Student: One asparagine in a target loop touches both helices of this minibinder. The target is a PEP-CTERM sorting domain-containing protein from Microcystis, possibly just one domain of it.

Target sequence: MLASSSSLFVLMGGINPVRAAVLIGNLPQTNDNSPATTRSTDVRAFSFTLPAGNNYSLDNAILRLSGYDATESLRIQIRDDNGGSNPGSTVLASFTSPVGQGAANFSYTFTPTSPFTFNAGTKYWLYFQPISGTVTWRGSNPPEALTGIATFTNNRVSNNSGATFANVTFVGSFQINATEIAGPVASTPEPGAIAALSLFGLGLLGVKGRRN

Starting binder: MIFSPDDKEDIAILEKIKKILSDRLNEMMENDDENDPEGAKIFETIFNIKTMVETEIERLEKRLQ

Backbone model:
């Protein structure tokens, strides 16, 4: 009974070695000496654009924060672009807020609530807003350069919960991690998968035509 | 020697300052010029001062509880 071993190999072929990459970020931080305190009526948002070529699967976002208490939560989102200099209204991905660790400077890992793919050549926004209370985003002083695959473009703050924005220069310490999605892998499906088979033909599919 | 025994009066003063700063920030956002790096520096300075004022109000409010 030949099992569907080929399905396993097709999956291996479609799963290139994991290439976790920094999509954009400035971690590890040199220090935490530049604070940017943010309240629930404030929004911090910045944009980045993927280069042409590959798509990337979102793994997580790491933010360096202080004053994030265990009773608080954060709205962290990936949003589309509004066609200008602001985040759009479409929430493309949301993150699970880790439990706040209190007053200390700490690196928090935010994991997406469902899978999300960054498309090549596309501009996206990281959108940061406390749901209640106050959280301080920590940055290095002097500022660290951003590295990674994507290009940083706009840096915006709202004093009115995202209704209007203005430019700022502060960039907190953060990193968005993502995994390159390789191009399609030629696959050679093997007939004979168990489930496969439907009796009537399972066949595999082109199997019907295999009646010699 | 000046003693300020009334945290409520200090909070009221800080609330007025916060309102002035917030009103200016909202005006600047309404008239945003994306190609004005000096305007961005000024906005960010005022924003940071506003958040310092808000933090001090919160600190004083907790002392009244």
């Amino acid at each position: 009974m030949l099992a569907s071993s080929s399905s396993l190999f097709v999956l291996m072929g479609g799963i290139n070695p994991v290439r976790a990459a920094v999509l954009i970020g400035n971690l590890p931080q040199t220090n935490d000496n530049s604070p940017a305190t943010t309240r629930s009526t404030d929004v911090r948002a910045f944009s980045f654009t993927l280069p042409a070529g590959n798509n990337y699967s979102l793994d997580n976002a790491i933010l360096r924060l202080s004053g994030y208490d265990a009773t608080e939560s954060l709205r962290i989102q990936i949003r589309d672009d509004n066609g200008g200099s602001n985040p759009g209204s479409t929430v493309l991905a949301s993150f699970t807020s880790p439990v706040g660790q209190g007053a200390a400077n700490f690196s928090y890992t935010f994991t997406p609530t469902s899978p999300f793919t960054f498309n090549a050549g596309t501009k996206y926004w990281l959108y940061f807003q406390p749901i209640s209370g106050t959280v301080t985003w920590r940055g290095s002083n002097p500022p660290e350069a951003l590295t990674g695959i994507a290009t940083f473009t706009n840096n915006r703050v709202s004093n009115n919960s995202g209704a209007t924005f203005a430019n700022v220069t502060f960039v907190g310490s953060f990193q968005i991690n993502a995994t390159e999605i390789a191009g399609p892998v030629a696959s050679t499906p093997e007939p004979g998968a168990i489930a496969a088979l439907s009796l009537f033909g399972l066949g595999l599919l082109g199997v019907k035509g295999r009646r010699n | 020697m000046i003693f300020s025994p009334d945290d409520k009066e200090d909070i009221a003063i800080l609330e007025k300052i916060k309102k002035i700063l917030s009103d200016r920030l909202n005006e600047m956002m309404e008239n945003d010029d994306e190609n004005d790096p000096e305007g961005a520096k000024i906005f960010e300075t005022i924003f940071n001062i506003k958040t310092m004022v808000e933090t001090e109000i919160e600190r004083l409010e907790k002392r009244l509880q």

What surrounds that asparagine?

Tutor: Target N159 meets binder S22, L25, N26 and M29 on helix 1, and F47 and K50 on helix 2. Helix 2 also reaches target R39 and V168 to F170. All structures and binding effects here are predictions, not measurements. Each step makes swaps in the parent sequence, the best binder so far.

Student: The first step is T51S with E54D, on helix 2. What happens?

Tutor: T51 rests on target T37, while E54 pairs with target R39 near the like-charged D42. Predicted binding is reduced. D54 keeps the salt bridge, but S51 only grazes T37, and binder S22 loses its hydrogen bond. Either swap could be responsible, and neither is kept.

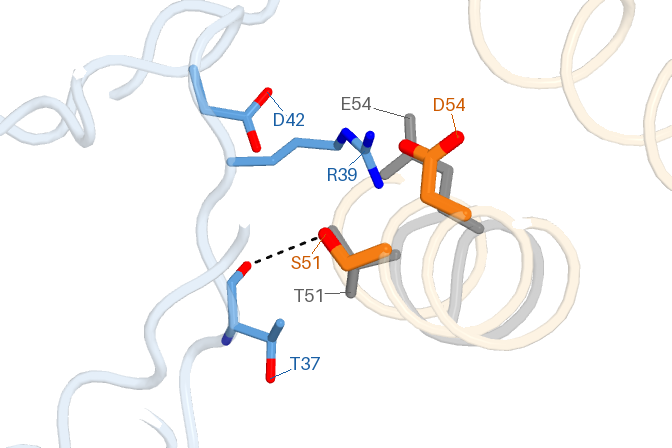
T51S and E54D near target T37, R39 and D42, with old side chains gray, new ones orange and target residues blue. Here and below, any dashes link polar atoms that lie close in one sampled model; the text goes by what most predictions agree on, which may be fewer bonds.

Student: What about E44M and E58Q, on the same helix?

Tutor: E44 lies against target V168 and T169, hydrogen bonding to T169 and the backbone of T169 and F170; E58 forms a salt bridge with target R39. The predicted effect is strongly negative. M44 packs without hydrogen bonds, and Q58 merely brushes R39, suggesting that packing cannot replace these polar links.

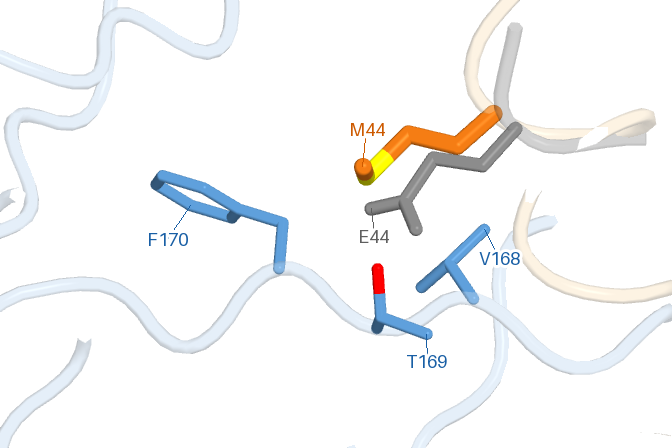
E44M beside target V168, T169 and F170.

Student: And E34V in the binder's loop, with F47M?

Tutor: E34 hydrogen bonds to target S85 and, through backbone, N167; F47 covers target D42, V157 and N159. The pair is predicted to impair binding severely. No reliable binding arrangement emerges, so contacts cannot explain why.

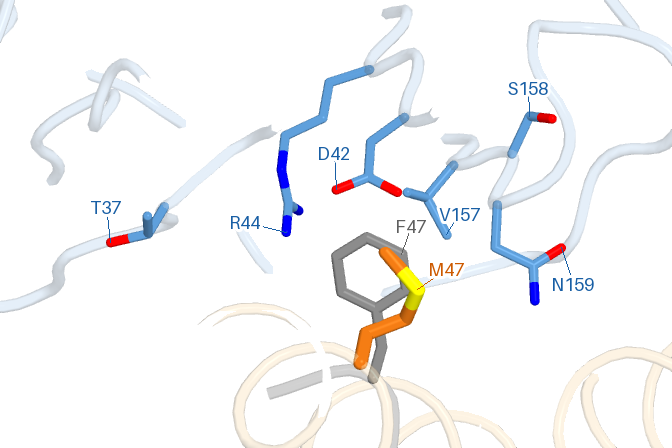
F47M near target D42, V157 and N159.

Student: How do M29I and E44P fare?

Tutor: M29 nestles against target S158, N159, T164 and F165, while E44 holds the target backbone. Predicted binding is greatly reduced. The binder's placement becomes uncertain; proline may distort helix 2, though isoleucine could also contribute.

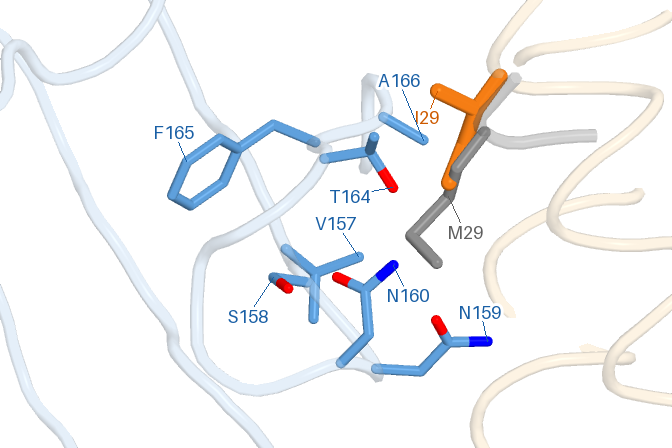
M29I among target S158, N159, T164 and F165.

Student: What do K50Q and T51Q do?

Tutor: K50 makes a salt bridge to target D42 and a hydrogen bond to N159; T51 touches target T37. The swaps are predicted to diminish binding sharply. Q51 gains hydrogen bonds to T37 and D42, but Q50, S22 and L25 all lose hold of N159. The new bonds apparently cannot compensate.

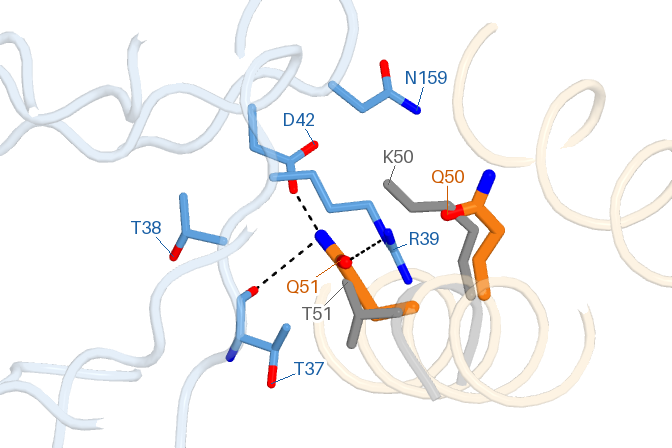
K50Q and T51Q with target T37, R39, D42 and N159.

Student: Suppose T51S comes with E56R, also on helix 2?

Tutor: T51 leans on target T37, and E56 has no lasting target contact. Predicted binding is improved, making this the parent sequence. S51 hydrogen bonds to target R39, and binder E58 gains a bond to target T134, while R56 stays uninvolved. Serine may help position R39, but it also appears in the first step, so neither swap earns sole credit.

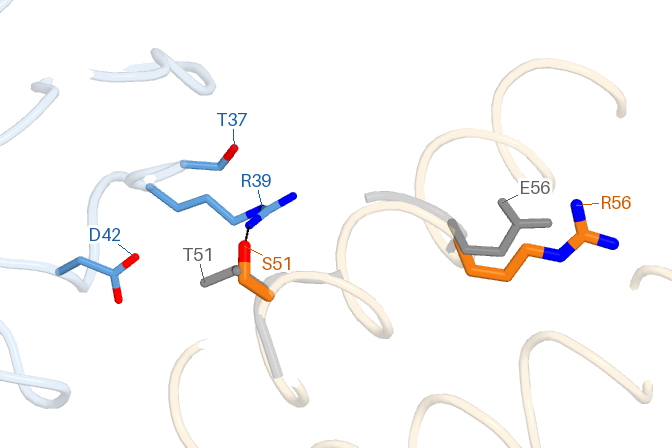
T51S and E56R with target T37, R39 and D42.

Student: From that parent, what about F43L and E58D on helix 2?

Tutor: F43 sits against target V157, A166 and V168; E58 reaches target R39 and T134. There is a large negative predicted effect. L43 retains only A166, and D58 has no steady partner. Both replacements may be too short.

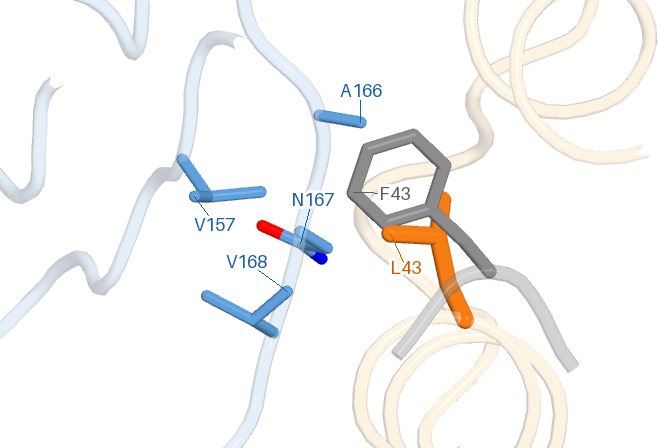
F43L beside target V157, A166 and V168.

Student: And S22Y with S51W?

Tutor: These serines hydrogen bond to target N159 and R39, respectively. Predicted binding is much reduced, with no trustworthy docking. Bulky rings may crowd places that accommodate a small hydroxyl.

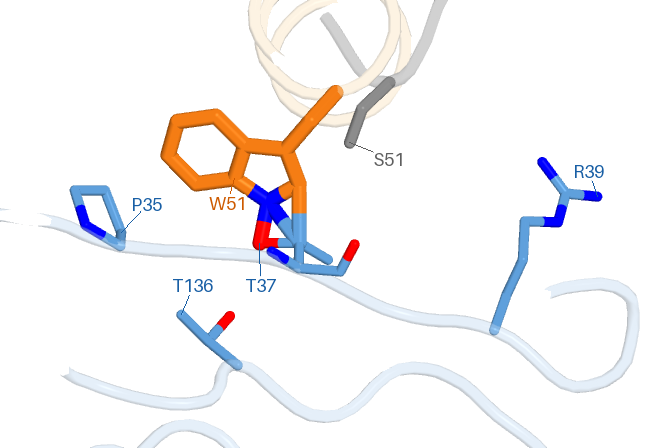
S51W near target P35, T37, R39 and T136.

Student: What comes of M29Q and F43H?

Tutor: M29 fits against the target's N159 loop, now including N160, and F43 covers the patch around target V157. Predicted binding is essentially unchanged, so the parent sequence stays. Q29 adds hydrogen bonds to target N159, N160 and T164. H43 bonds to the target's N167 backbone but leaves both valines, and binder E44 loosens its contact with T169. Gains and losses plausibly cancel.

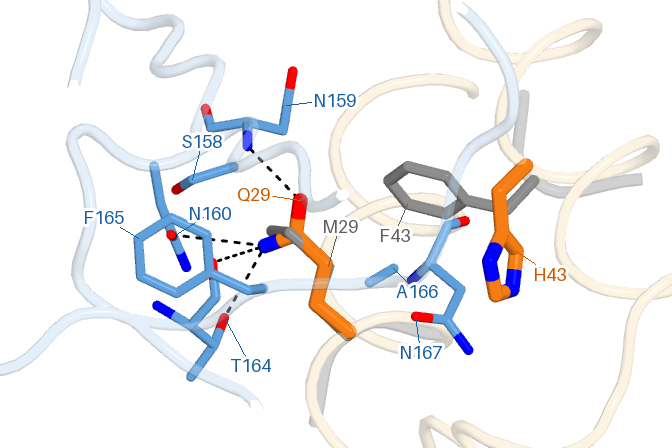
M29Q and F43H with target N159, N160, T164 and N167.

Student: How about M29L with S51A?

Tutor: M29 lines that same loop, and S51 bonds to target R39. This step is predicted to impair binding heavily, leaving no dependable model of the complex. Alanine lacks the hydroxyl and branched leucine may fit poorly, but their effects cannot be separated.

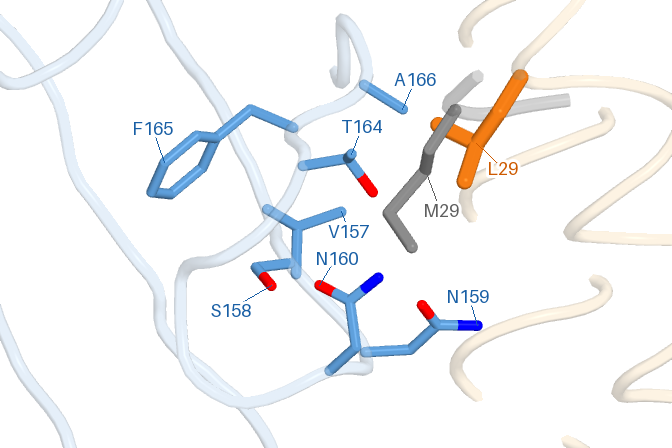
M29L among target S158, N159, N160 and F165.

Student: What if E30M, on helix 1, accompanies K50R?

Tutor: E30 just skims target T164, whereas K50 links target D42 and N159. Predicted binding is sharply reduced. Arginine preserves the charge, yet the binder finds no convincing position, so the cause remains unclear.

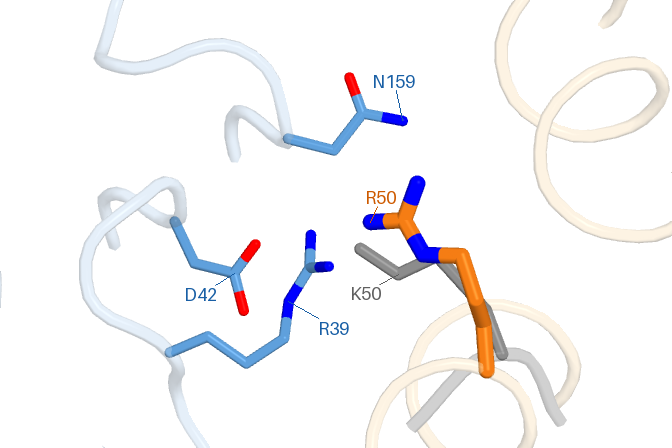
K50R near target R39, D42 and N159.

Student: And E44Y with E54D?

Tutor: E44 bonds to the backbone of target T169 and F170, and E54 pairs with target R39. The predicted effect is markedly negative. No contacts can be trusted, though tyrosine probably cannot reproduce a carboxylate's grip on backbone.

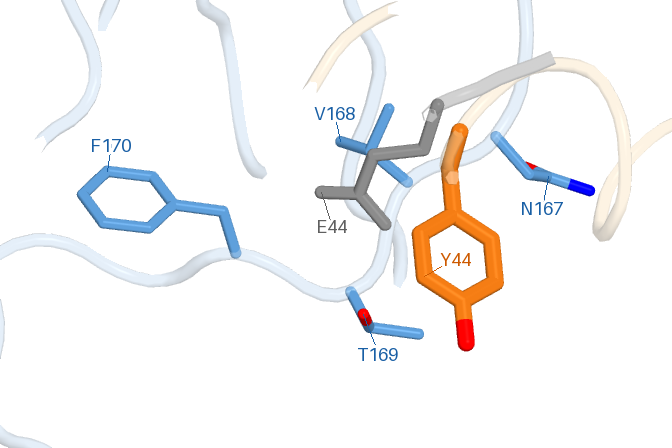
E44Y beside target V168, T169 and F170.

Student: What follows from E34S in the loop and T55E on helix 2?

Tutor: E34 contacts target S85 and N167; T55 hydrogen bonds to target R39. Together the swaps are predicted to diminish binding greatly. S34 settles on target A166 and N167, leaving S85, and binder D32 loses its salt bridge to target R156. E55 hardly meets R39 despite their opposite charges. Losses at either site could matter.

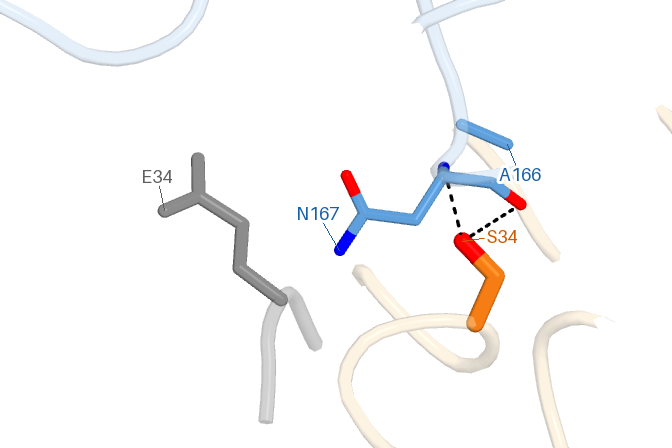
E34S near target A166 and N167, with the old binder laid onto the new pose.

Student: How do N26Q and E44F compare with the parent sequence?

Tutor: N26 hydrogen bonds to target N159, and E44 to T169 and F170. Predicted binding is severely reduced, and the bound geometry is unresolved. Phenylalanine cannot make glutamate's hydrogen bonds, which may contribute, as may glutamine's extra length.

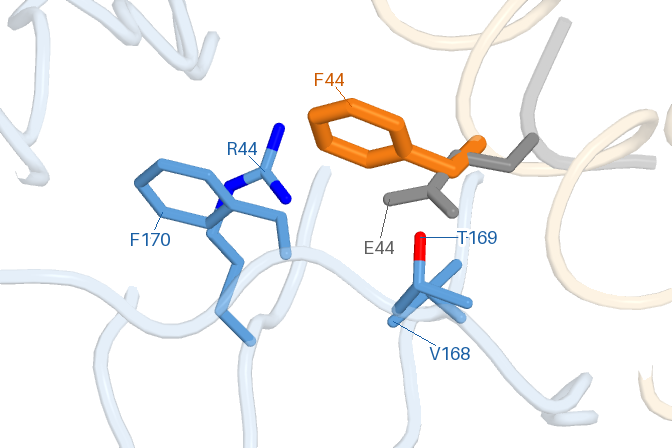
E44F near target R44, V168, T169 and F170.

Student: What about M29L with E34D?

Tutor: M29 spans the target's N159 loop, and E34 reaches target S85. The predicted effect is strongly negative. L29 touches only target A166, D34 engages A166 and N167, and binder S22, L25 and N26 all release N159. Helix 1 seems to slip from its seat.

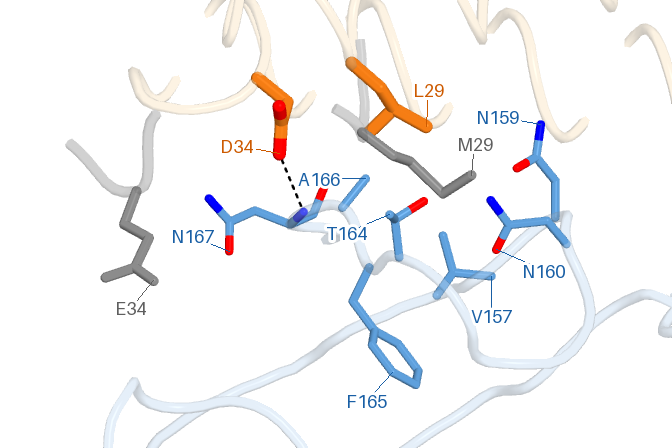
M29L and E34D with target N159, A166 and N167.

Student: And L25D with E34Q?

Tutor: L25 presses against target N159, while E34 bonds to S85 and N167. These swaps are predicted to impair binding greatly. Without a credible docked structure, a penalty for burying aspartate's charge is only a guess.

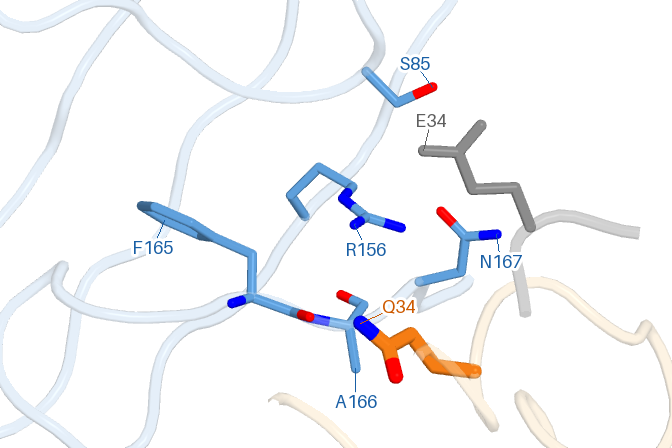
E34Q near target S85, R156 and N167, with the variant laid onto the earlier design's pose.

Student: What happens with M29Q and, on helix 2, A40N?

Tutor: M29 packs along the target's N159 loop, and A40 touches target N167. The pair is predicted to boost binding and is carried forward. Q29 keeps most of the packing while hydrogen bonding to target N160, T164 and the backbone of N159 and T164. N40 still rests on N167. Glutamine plausibly suits this polar loop, this time with F43 intact, although N40 may contribute too.

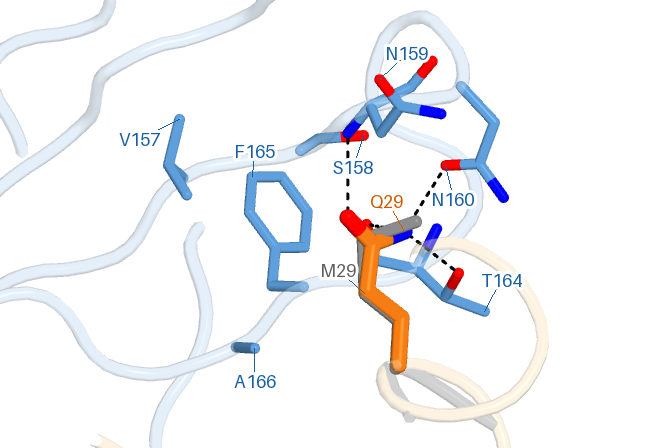
M29Q among target N159, N160, T164 and F165.

Student: Which design is best overall?

Tutor: The one carrying M29Q, A40N, T51S and E56R. Its predicted binding is greatly improved over the start, and its interface is modelled with confidence.

Final binder: MIFSPDDKEDIAILEKIKKILSDRLNEMQENDDENDPEGNKIFETIFNIKSMVETRIERLEKRLQ

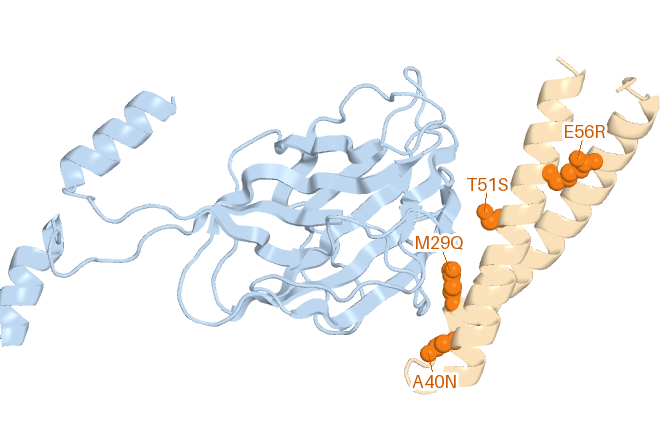
The final complex, with the target pale blue, the binder pale orange and side chains that differ from the start as orange spheres.

Student: So what does this target want from a binder?

Tutor: The predictions favor surrounding target N159 with hydrogen bonding side chains, binder S22, N26, Q29 and K50, backed by packing from L25 and F47. They favor phenylalanine at binder position 43 against the target's valines, and glutamate at 44 against the backbone of T169 and F170. Charges pair up: binder K50 with target D42, binder D32 with target R156, and binder E54 and E58 with target R39, which also takes hydrogen bonds from the small hydroxyl side chains of binder S51 and T55. In the binder's loop, E34 reaches target S85.

They disfavor replacing binder E34, E44 or K50, shortening E54 or E58, putting branched hydrophobic residues at 29, or adding bulk at 51. Because every step combines swaps, each of these preferences is an inference from paired changes.